Fitting a nanobody to an acidic helix and loop

How does a binder grip a surface where acidic side chains, which favor water, lie among small hydrophobic patches and exposed backbone? That is the problem posed by a helix and its adjoining loop in a PRD domain-containing protein from Erysipelothrix.

Target sequence: MEERLKVLRENNIIDQDVHDYCLNVYEGIIKREGLDSSAAEVLLTHLAMATQRIRNDDVVNAMDDFILDEIKMFADFERVQVLTTEILTDGVVEFPDSEMQFIWLHLSNVLRENGGDN

Starting nanobody: QVQLAESGGGLVQAGGSLRLSCAASGRISDFQIMGWFRQAPGKERDFVAGINTRDGSTYYADSVKGRFTITRDNYKNTLYLQMDSLKPEDTAVYYCKGQERDPDTRYAKPVWGQGTLVTVSS

Computed backbone of the complex, before any changes:
């Protein structure tokens, strides 16, 4: 995990404070919750890229409502929302709803991989 | 930069209640997300509760769900944490936090209060 963020920083893909933000999310939330996995690596890579994209004023289109409805039917969606809220409160950019929705998607995958059934 | 100041901490017996206040020196509408965190002695700082200022949605850590309630008053620029059915394990310094957004850019930054001590005796 830390090595992936280091590579992004060293190649100037992300700024230093974006790197530090994502490392703090890894150390302070992901590891604390016992969620360290390959899905967590994907989540944190996405978070780093999304944060840098937002800083560069390069936002994505909103997620399809059908896909969003599928995410909201995840049994552990309330935990997804709690974790997302905690992650975003440390953020160095204002996350638009479209980017927050993709964080929900990636966190859903993290929770499914770490024993969240359905 | 908006400043945050907590108050309302103190000593309370288990089963008791406290209400914490977090006064902002500016408008809380300048925050995207606000929340409460706590740090027990010798432990890492933990998330307690959060509120999305745009839609008013609230979120709670499992350890406090059903016992704690986060609210806000946009008129008074104050965030509240109502803590009911307190337990000794709720003993911690409680911090108010917000992610203050810049109205003219996409930049934001976390802003912390100074903390207020809550002690729950058995």
């Amino acid at each position: 995990m830390e090595e992936r963020l280091k590579v992004l920083r060293e190649n100037n893909i992300i700024d230093q404070d974006v790197h530090d933000y994502c490392l703090n999310v890894y150390e302070g939330i992901i590891k604390r919750e016992g969620l360290d996995s390959s899905a967590a690596e994907v989540l944190l890579t996405h978070l780093a890229m999304a944060t840098q994209r937002i800083r560069n004023d390069d936002v994505v289109n909103a997620m399809d409502d059908f896909i969003l409805d599928e995410i909201k039917m995840f049994a552990d969606f309330e935990r997804v929302q709690v974790l997302t809220t905690e992650i975003l409160t440390d953020g160095v950019v204002e996350f638009p709803d479209s980017e927050m929705q993709f964080i929900w998607l990636h966190l859903s995958n993290v929770l499914r991989e770490n024993g969240g059934d359905n | 930069q908006v400043q945050l100041a907590e108050s309302g901490g103190g000593l309370v017996q288990a089963g008791g209640s406290l209400r914490l206040s977090c006064a902002a020196s500016g408008r809380i509408s300048d925050f995207q997300i606000m929340g409460w965190f706590r740090q027990a002695p010798g432990k890492e700082r933990d998330f307690v509760a959060g509120i999305n200022t745009r839609d008013g949605s609230t979120y709670y850590a499992d350890s406090v769900k059903g016992r704690f309630t986060i609210t806000r008053d946009n008129y008074k620029n104050t965030l509240y944490l109502q803590m009911d059915s307190l337990k000794p394990e709720d003993t911690a310094v409680y911090y108010c936090k917000g992610q203050e957004r810049d109205p003219d850019t996409r930049y934001a930054k976390p802003v912390w209060g100074q903390g207020t001590l809550v002690t729950v005796s058995s």

Every structure here is computed, and every effect rests on a model's rating of the predicted interface rather than on measurement. Numbering runs sequentially along each chain, with no antibody scheme, and residues belong to the nanobody unless marked as the target's. Each design is compared with the parent sequence, the best so far, and its changes are kept only if it is superior.

Q: In CDR3, Y107 rests against target R55 and P110 against target D90. What follows from Y107A with P110L?

A: Predicted affinity is far lower, and the model finds no reliable placement for the nanobody. Losing the aromatic ring, the stiffness of proline or both may unsettle the loop.

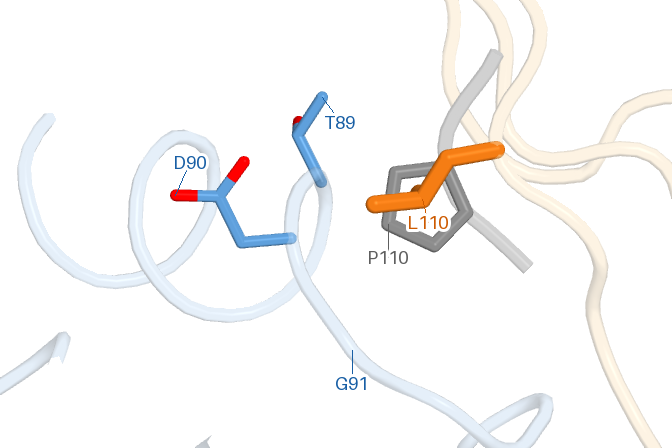
P110L beside target T89, D90 and G91, with the old side chain gray, the new one orange and target residues blue. Throughout, dashed lines are the polar contacts of just the one model drawn; some don't hold up in repeat predictions, and the text doesn't count them.

Q: Q32 in CDR1 touches target E94 and hydrogen-bonds to the target's F95 backbone. A108 in CDR3 pairs backbones with target V92 and touches target V93. How do Q32Y and A108M fare?

A: The design is inferior by the score. Both hydrogen bonds survive and M108 adds contact with target V92 and E94, but Q99 loses its bond to the target's V93 backbone. The extra bulk may disturb the neighboring fit.

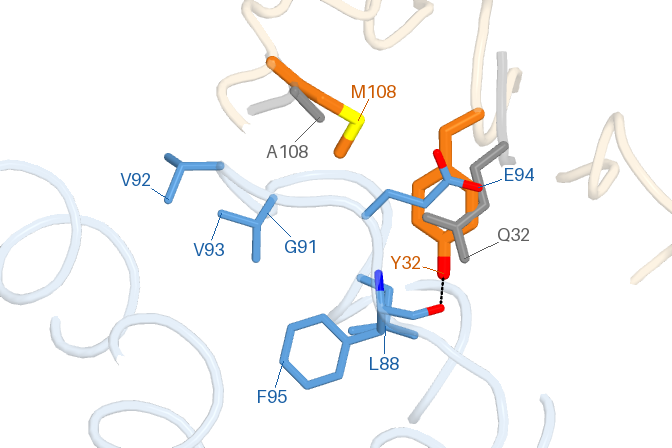
A108M and Q32Y with target V92, V93, E94 and F95.

Q: Next to Q32 and its partners, target E94 and F95, I33 lies against target L88 and T89. What about Q32E with I33M?

A: The pair is predicted to weaken binding greatly, leaving no convincing complex. Repulsion between E32 and target E94 is plausible, though methionine may also fit poorly.

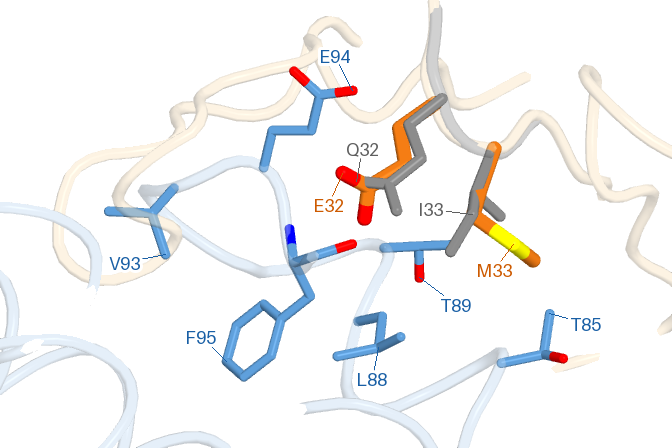
I33M and Q32E overlaid on the parent's pose, near target L88, T89 and E94.

Q: I33V trims the side chain touching target L88 and T89, while T53L replaces a CDR2 residue with no steady target contact. What happens?

A: Predicted affinity is higher, and both changes enter the parent sequence. V33 keeps the same partners, L53 gains none, and Q99 trades hydrogen bonds for packing at target L88 and G91. Valine may fit more comfortably, or leucine may help indirectly.

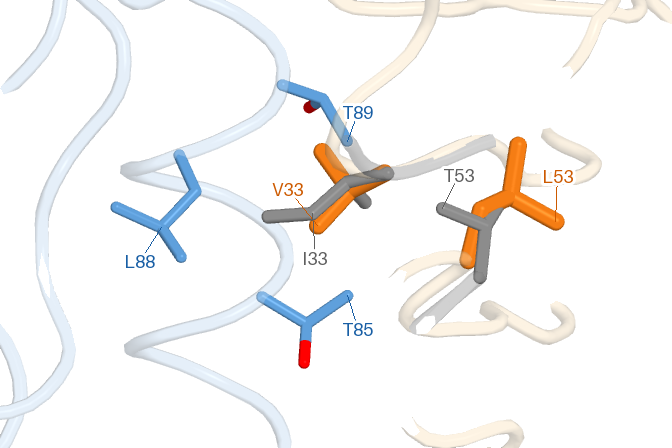
I33V and T53L with target T85, L88 and T89.

Q: R54 in CDR2 forms salt bridges with target E94 and D97 and bonds to the target's F95 backbone. R106 in CDR3 touches target I54 and pairs backbones with target E94. What do R54H and R106P do?

A: By the score, the result is far inferior, with no dependable pose. Histidine is short and mostly neutral, and proline lacks a backbone NH, so either could undo the hold on the target's loop.

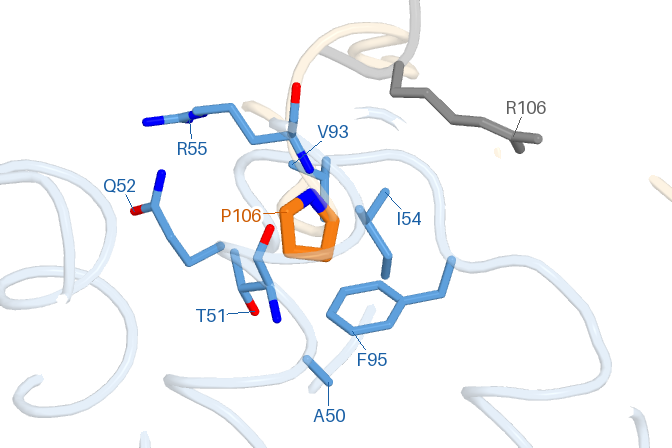
R106P overlaid on the parent's pose, near target I54, R55 and V93.

Q: R106 meets target I54 and E94, whereas K109 only grazes target G91. How do R106T and K109I compare?

A: Predicted affinity is much lower, and the docking is uncertain. Removing positive charge from CDR3 may reduce attraction to this acidic surface.

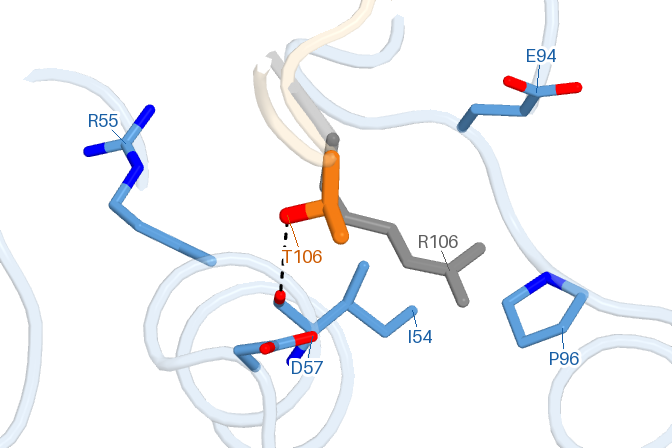
R106T with target I54, R55, D57 and E94.

Q: Suppose R106S replaces the arginine against target I54, and A108T the alanine against target V92 and V93. What then?

A: This design is far inferior by the score, although S106 adds a hydrogen bond to the target backbone at I54 and T108 does so at G91 and V93. Meanwhile Q99 switches backbone partners and F37 loses target E86. New hydrogen bonds may not repay lost packing and the cost of shedding water.

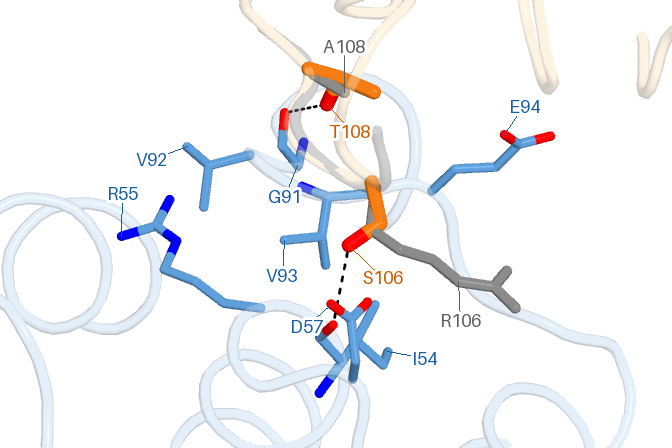
R106S and A108T with target I54, G91, V92, V93 and E94.

Q: Q32 and R54 both contact target E94 and bond to the target's F95 backbone. What is the effect of Q32M with R54K?

A: They are predicted to weaken binding sharply. M32 still touches target E94, but K54 bridges only to target D97, and neither bonds to target F95. Preserving charge appears insufficient without the original hydrogen-bonding groups.

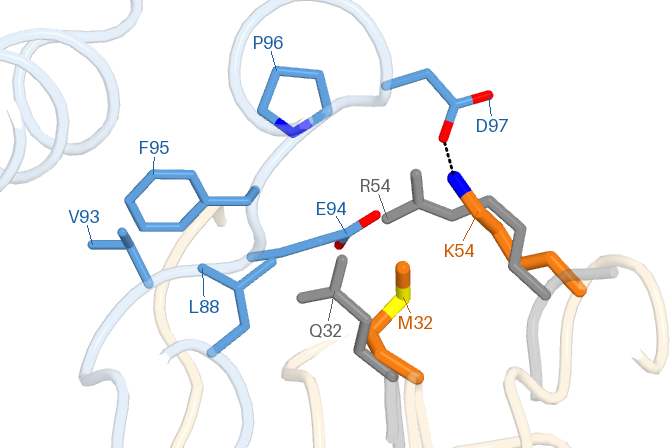
Q32M and R54K with target E94, F95 and D97.

Q: In CDR2, R54 pairs with target E94 and D97, while Y59 lies along the target helix at Q81 and T85. How do R54S and Y59L perform?

A: Predicted affinity is far lower, and no clear binding mode emerges. Serine cannot replace the salt bridges, and leucine may cover the helix less well.

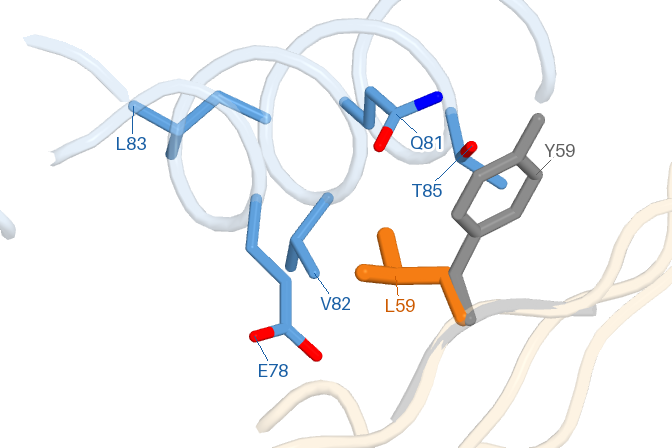
Y59L overlaid on the parent's pose, near target Q81, V82 and T85.

Q: V33 touches target L88 and T89, and K97 in CDR3 touches target T89 and forms a salt bridge with target D90. What comes of V33I with K97Y?

A: The pair is inferior by the score. Y97 lies on target T85 and T89, I33 moves to target M100, and R54 loses its bridge to target E94. Since isoleucine occupies the usual patch in the starting design, tyrosine is the likelier cause of this shift.

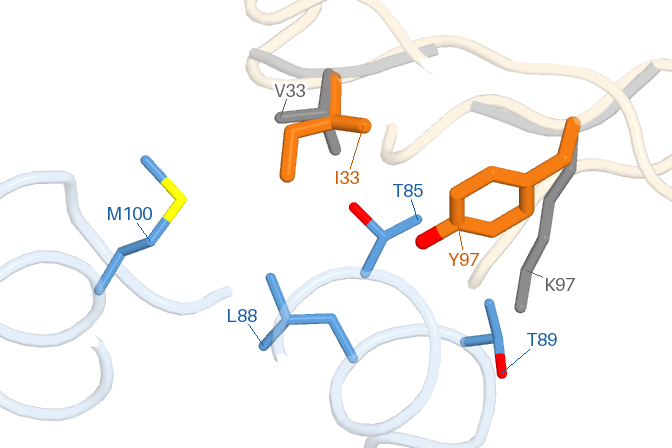
V33I and K97Y near target T85, L88, T89 and M100, with the parent overlaid on the new pose.

Q: Y59 contacts target Q81 and T85, and P110 contacts target D90. What if Y59L and P110L are combined?

A: Together they are predicted to weaken binding severely, with no trustworthy pose. Either ring may supply a shape that leucine lacks, but neither change is tested alone.

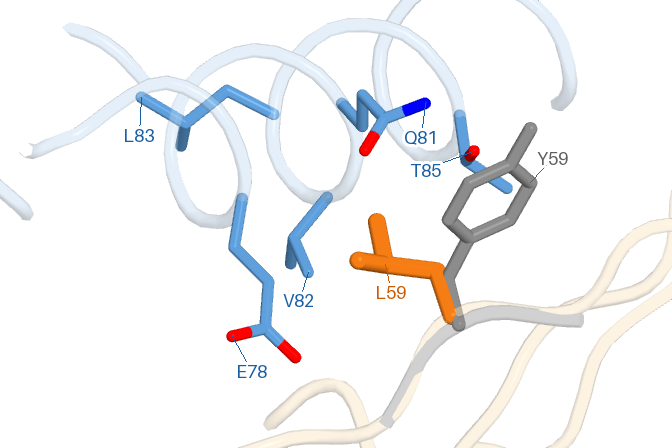
Y59L superimposed on the parent's pose, beside target E78, Q81, V82 and T85.

Q: In CDR3, D104 has no lasting target contact and K109 just brushes target G91. What do D104G and K109R bring?

A: The design is superior by the score and becomes the parent sequence. G104 and R109 touch no more than their predecessors, so their contacts do not explain it. Removing a negative charge near an acidic target may help.

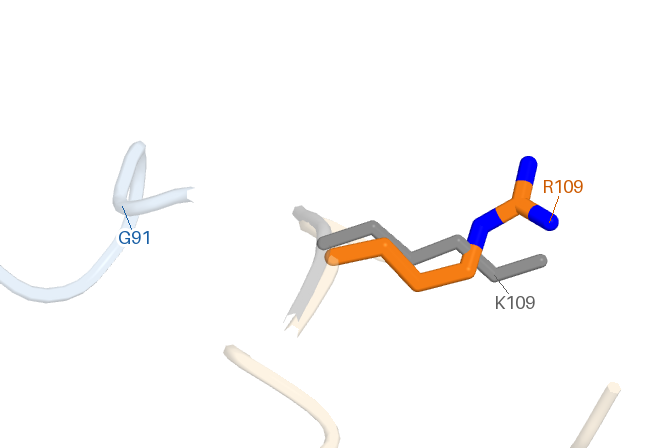
K109R beside target G91.

Q: R54 holds target E94, F95 and D97, while T105 in CDR3 scarcely reaches target E94. How about R54L with T105F?

A: Predicted affinity is much lower, and the complex is poorly defined. Leucine's inability to pair with carboxylates is a likely reason, though phenylalanine may contribute.

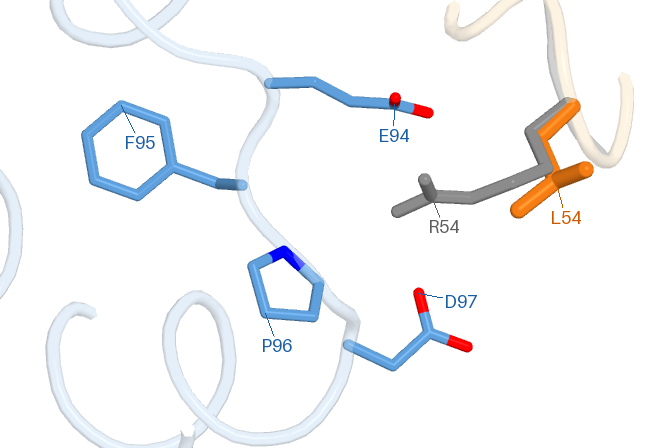
R54L overlaid on the parent's pose, near target E94, F95 and D97.

Q: Y59 now covers target Q81, V82 and T85. R106 touches target I54 and has both a backbone bond and a salt bridge to target E94. What follows from Y59H and R106F?

A: They are predicted to weaken binding. F106 keeps the backbone bond and lies against target I54 and D57 but forms no salt bridge, while H59 loses target T85. Either loss could matter.

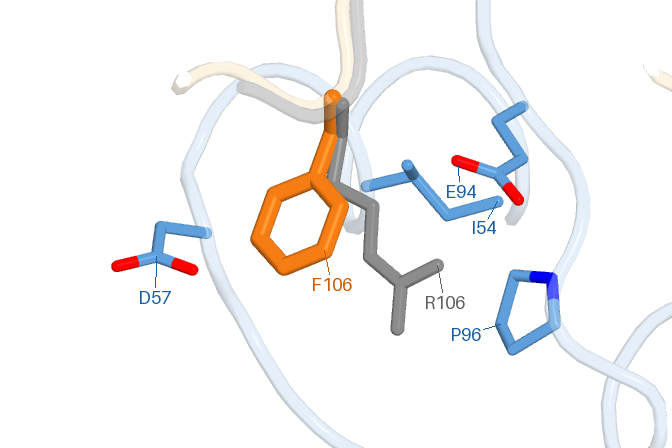
R106F with target I54, D57 and E94.

Q: In CDR3, G98 makes only glancing contact with target T89, as does T105 with target E94. What do G98E and T105V do?

A: The result is far inferior by the score and has no settled pose. Glutamate may crowd a space suited to glycine while adding unfavorable charge, and valine's share is unknown.

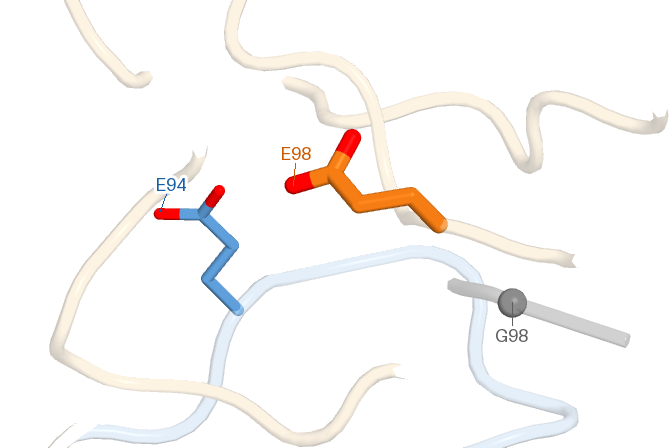
G98E with target E94.

Q: V33 sits on target L88 and T89, and T105 skims target E94. How do V33H and T105H fare?

A: Predicted affinity is far lower, with the nanobody's position left uncertain. A polar ring at 33 may suit the target's leucine poorly, although H105 could also interfere.

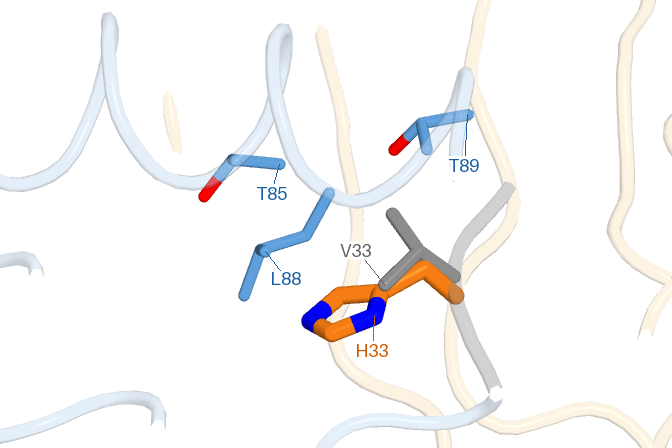
V33H with target T85, L88 and T89.

Q: G50 in CDR2 lightly touches target T85, and A108 lies along target V92 and V93. What happens with G50D and A108V?

A: They are predicted to weaken binding greatly, and no credible pose remains. Aspartate may bury a charge, while valine, branched near the backbone like threonine, may hinder backbone pairing.

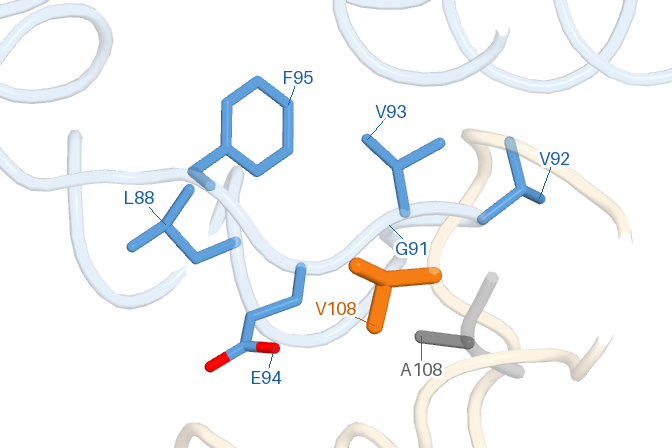
A108V overlaid on the parent's pose, near target V92, V93 and E94.

Q: I28 in CDR1 has no steady target contact. Q99 in CDR3 touches target L88, T89 and G91 and bonds to the target's V93 backbone. What about I28L with Q99P?

A: The pair is predicted to strengthen binding and joins the parent sequence. L28 has no steady partner and P99 touches only target T89, yet F37, A108 and P110 gain packing on target T89, V92 and G91, respectively. K97 loses target T89, and R106 its salt bridge. Proline may hold CDR3 in a suitable shape, though its effect is not isolated.

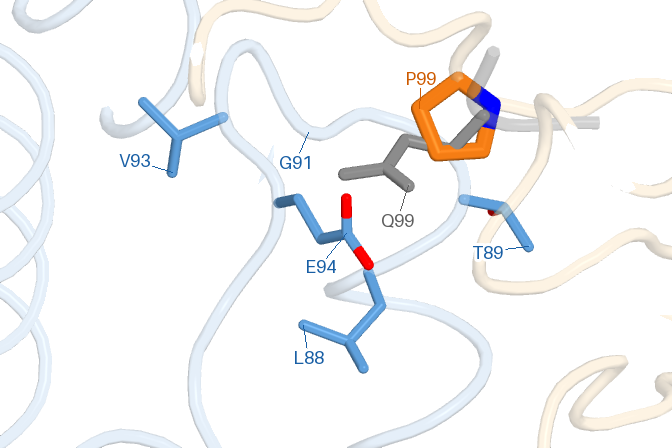
Q99P with target L88, T89, G91 and V93.

Q: In CDR1, V33 rests on target L88 and T89, and G35 hardly reaches target T89. What is the effect of V33D with G35Y?

A: By the score, the design is far inferior, and it cannot be placed reliably. A charge against leucine and a large ring in place of glycine are both plausible causes.

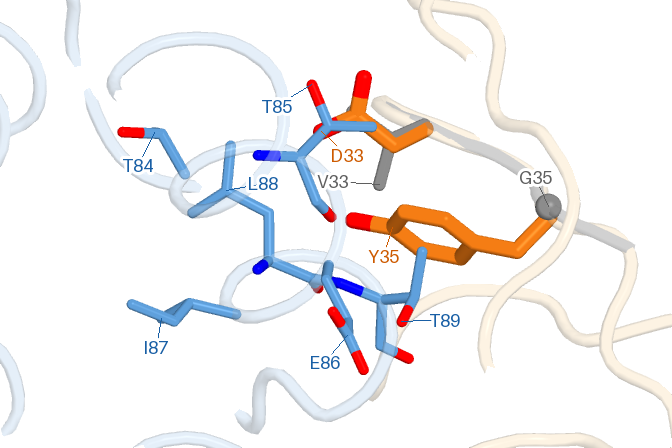
V33D and G35Y overlaid on the parent's pose, near target T85, L88 and T89.

The best design overall carries I28L, I33V, T53L, Q99P, D104G and K109R. Its interface is confidently modelled, and its predicted affinity is far higher than that of the starting nanobody.

Final sequence: QVQLAESGGGLVQAGGSLRLSCAASGRLSDFQVMGWFRQAPGKERDFVAGINLRDGSTYYADSVKGRFTITRDNYKNTLYLQMDSLKPEDTAVYYCKGPERDPGTRYARPVWGQGTLVTVSS

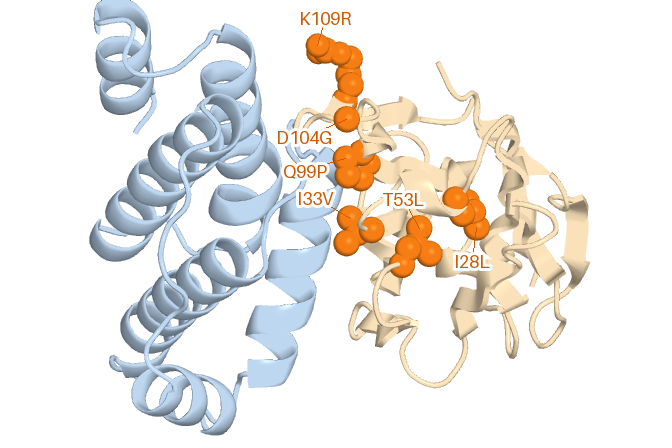
The final complex, with the target pale blue, the binder pale orange and side chains that differ from the start as orange spheres.

The predictions favor a binder that meets this target's acids with positive side chains: R54 and R101 at target E94, K97 at target D90 and K65 at target E78. Along the helix, they favor the aromatic F37, F47 and Y59, with a compact hydrophobic residue at 33. Along the loop, they favor glutamine at 32 for its hydrogen bond, and arginine at 106 and a small alanine at 108 for pairing with the target backbone. Y107 covers target R55, and prolines at 99 and 110 may brace CDR3.

Because the changes come in pairs, advice on single positions remains an inference. Still, the predictions argue against replacing R54 or R106, adding acids at the interface, enlarging the glycines at 35, 50 and 98, or putting a larger side chain at 108, especially one branched near the backbone.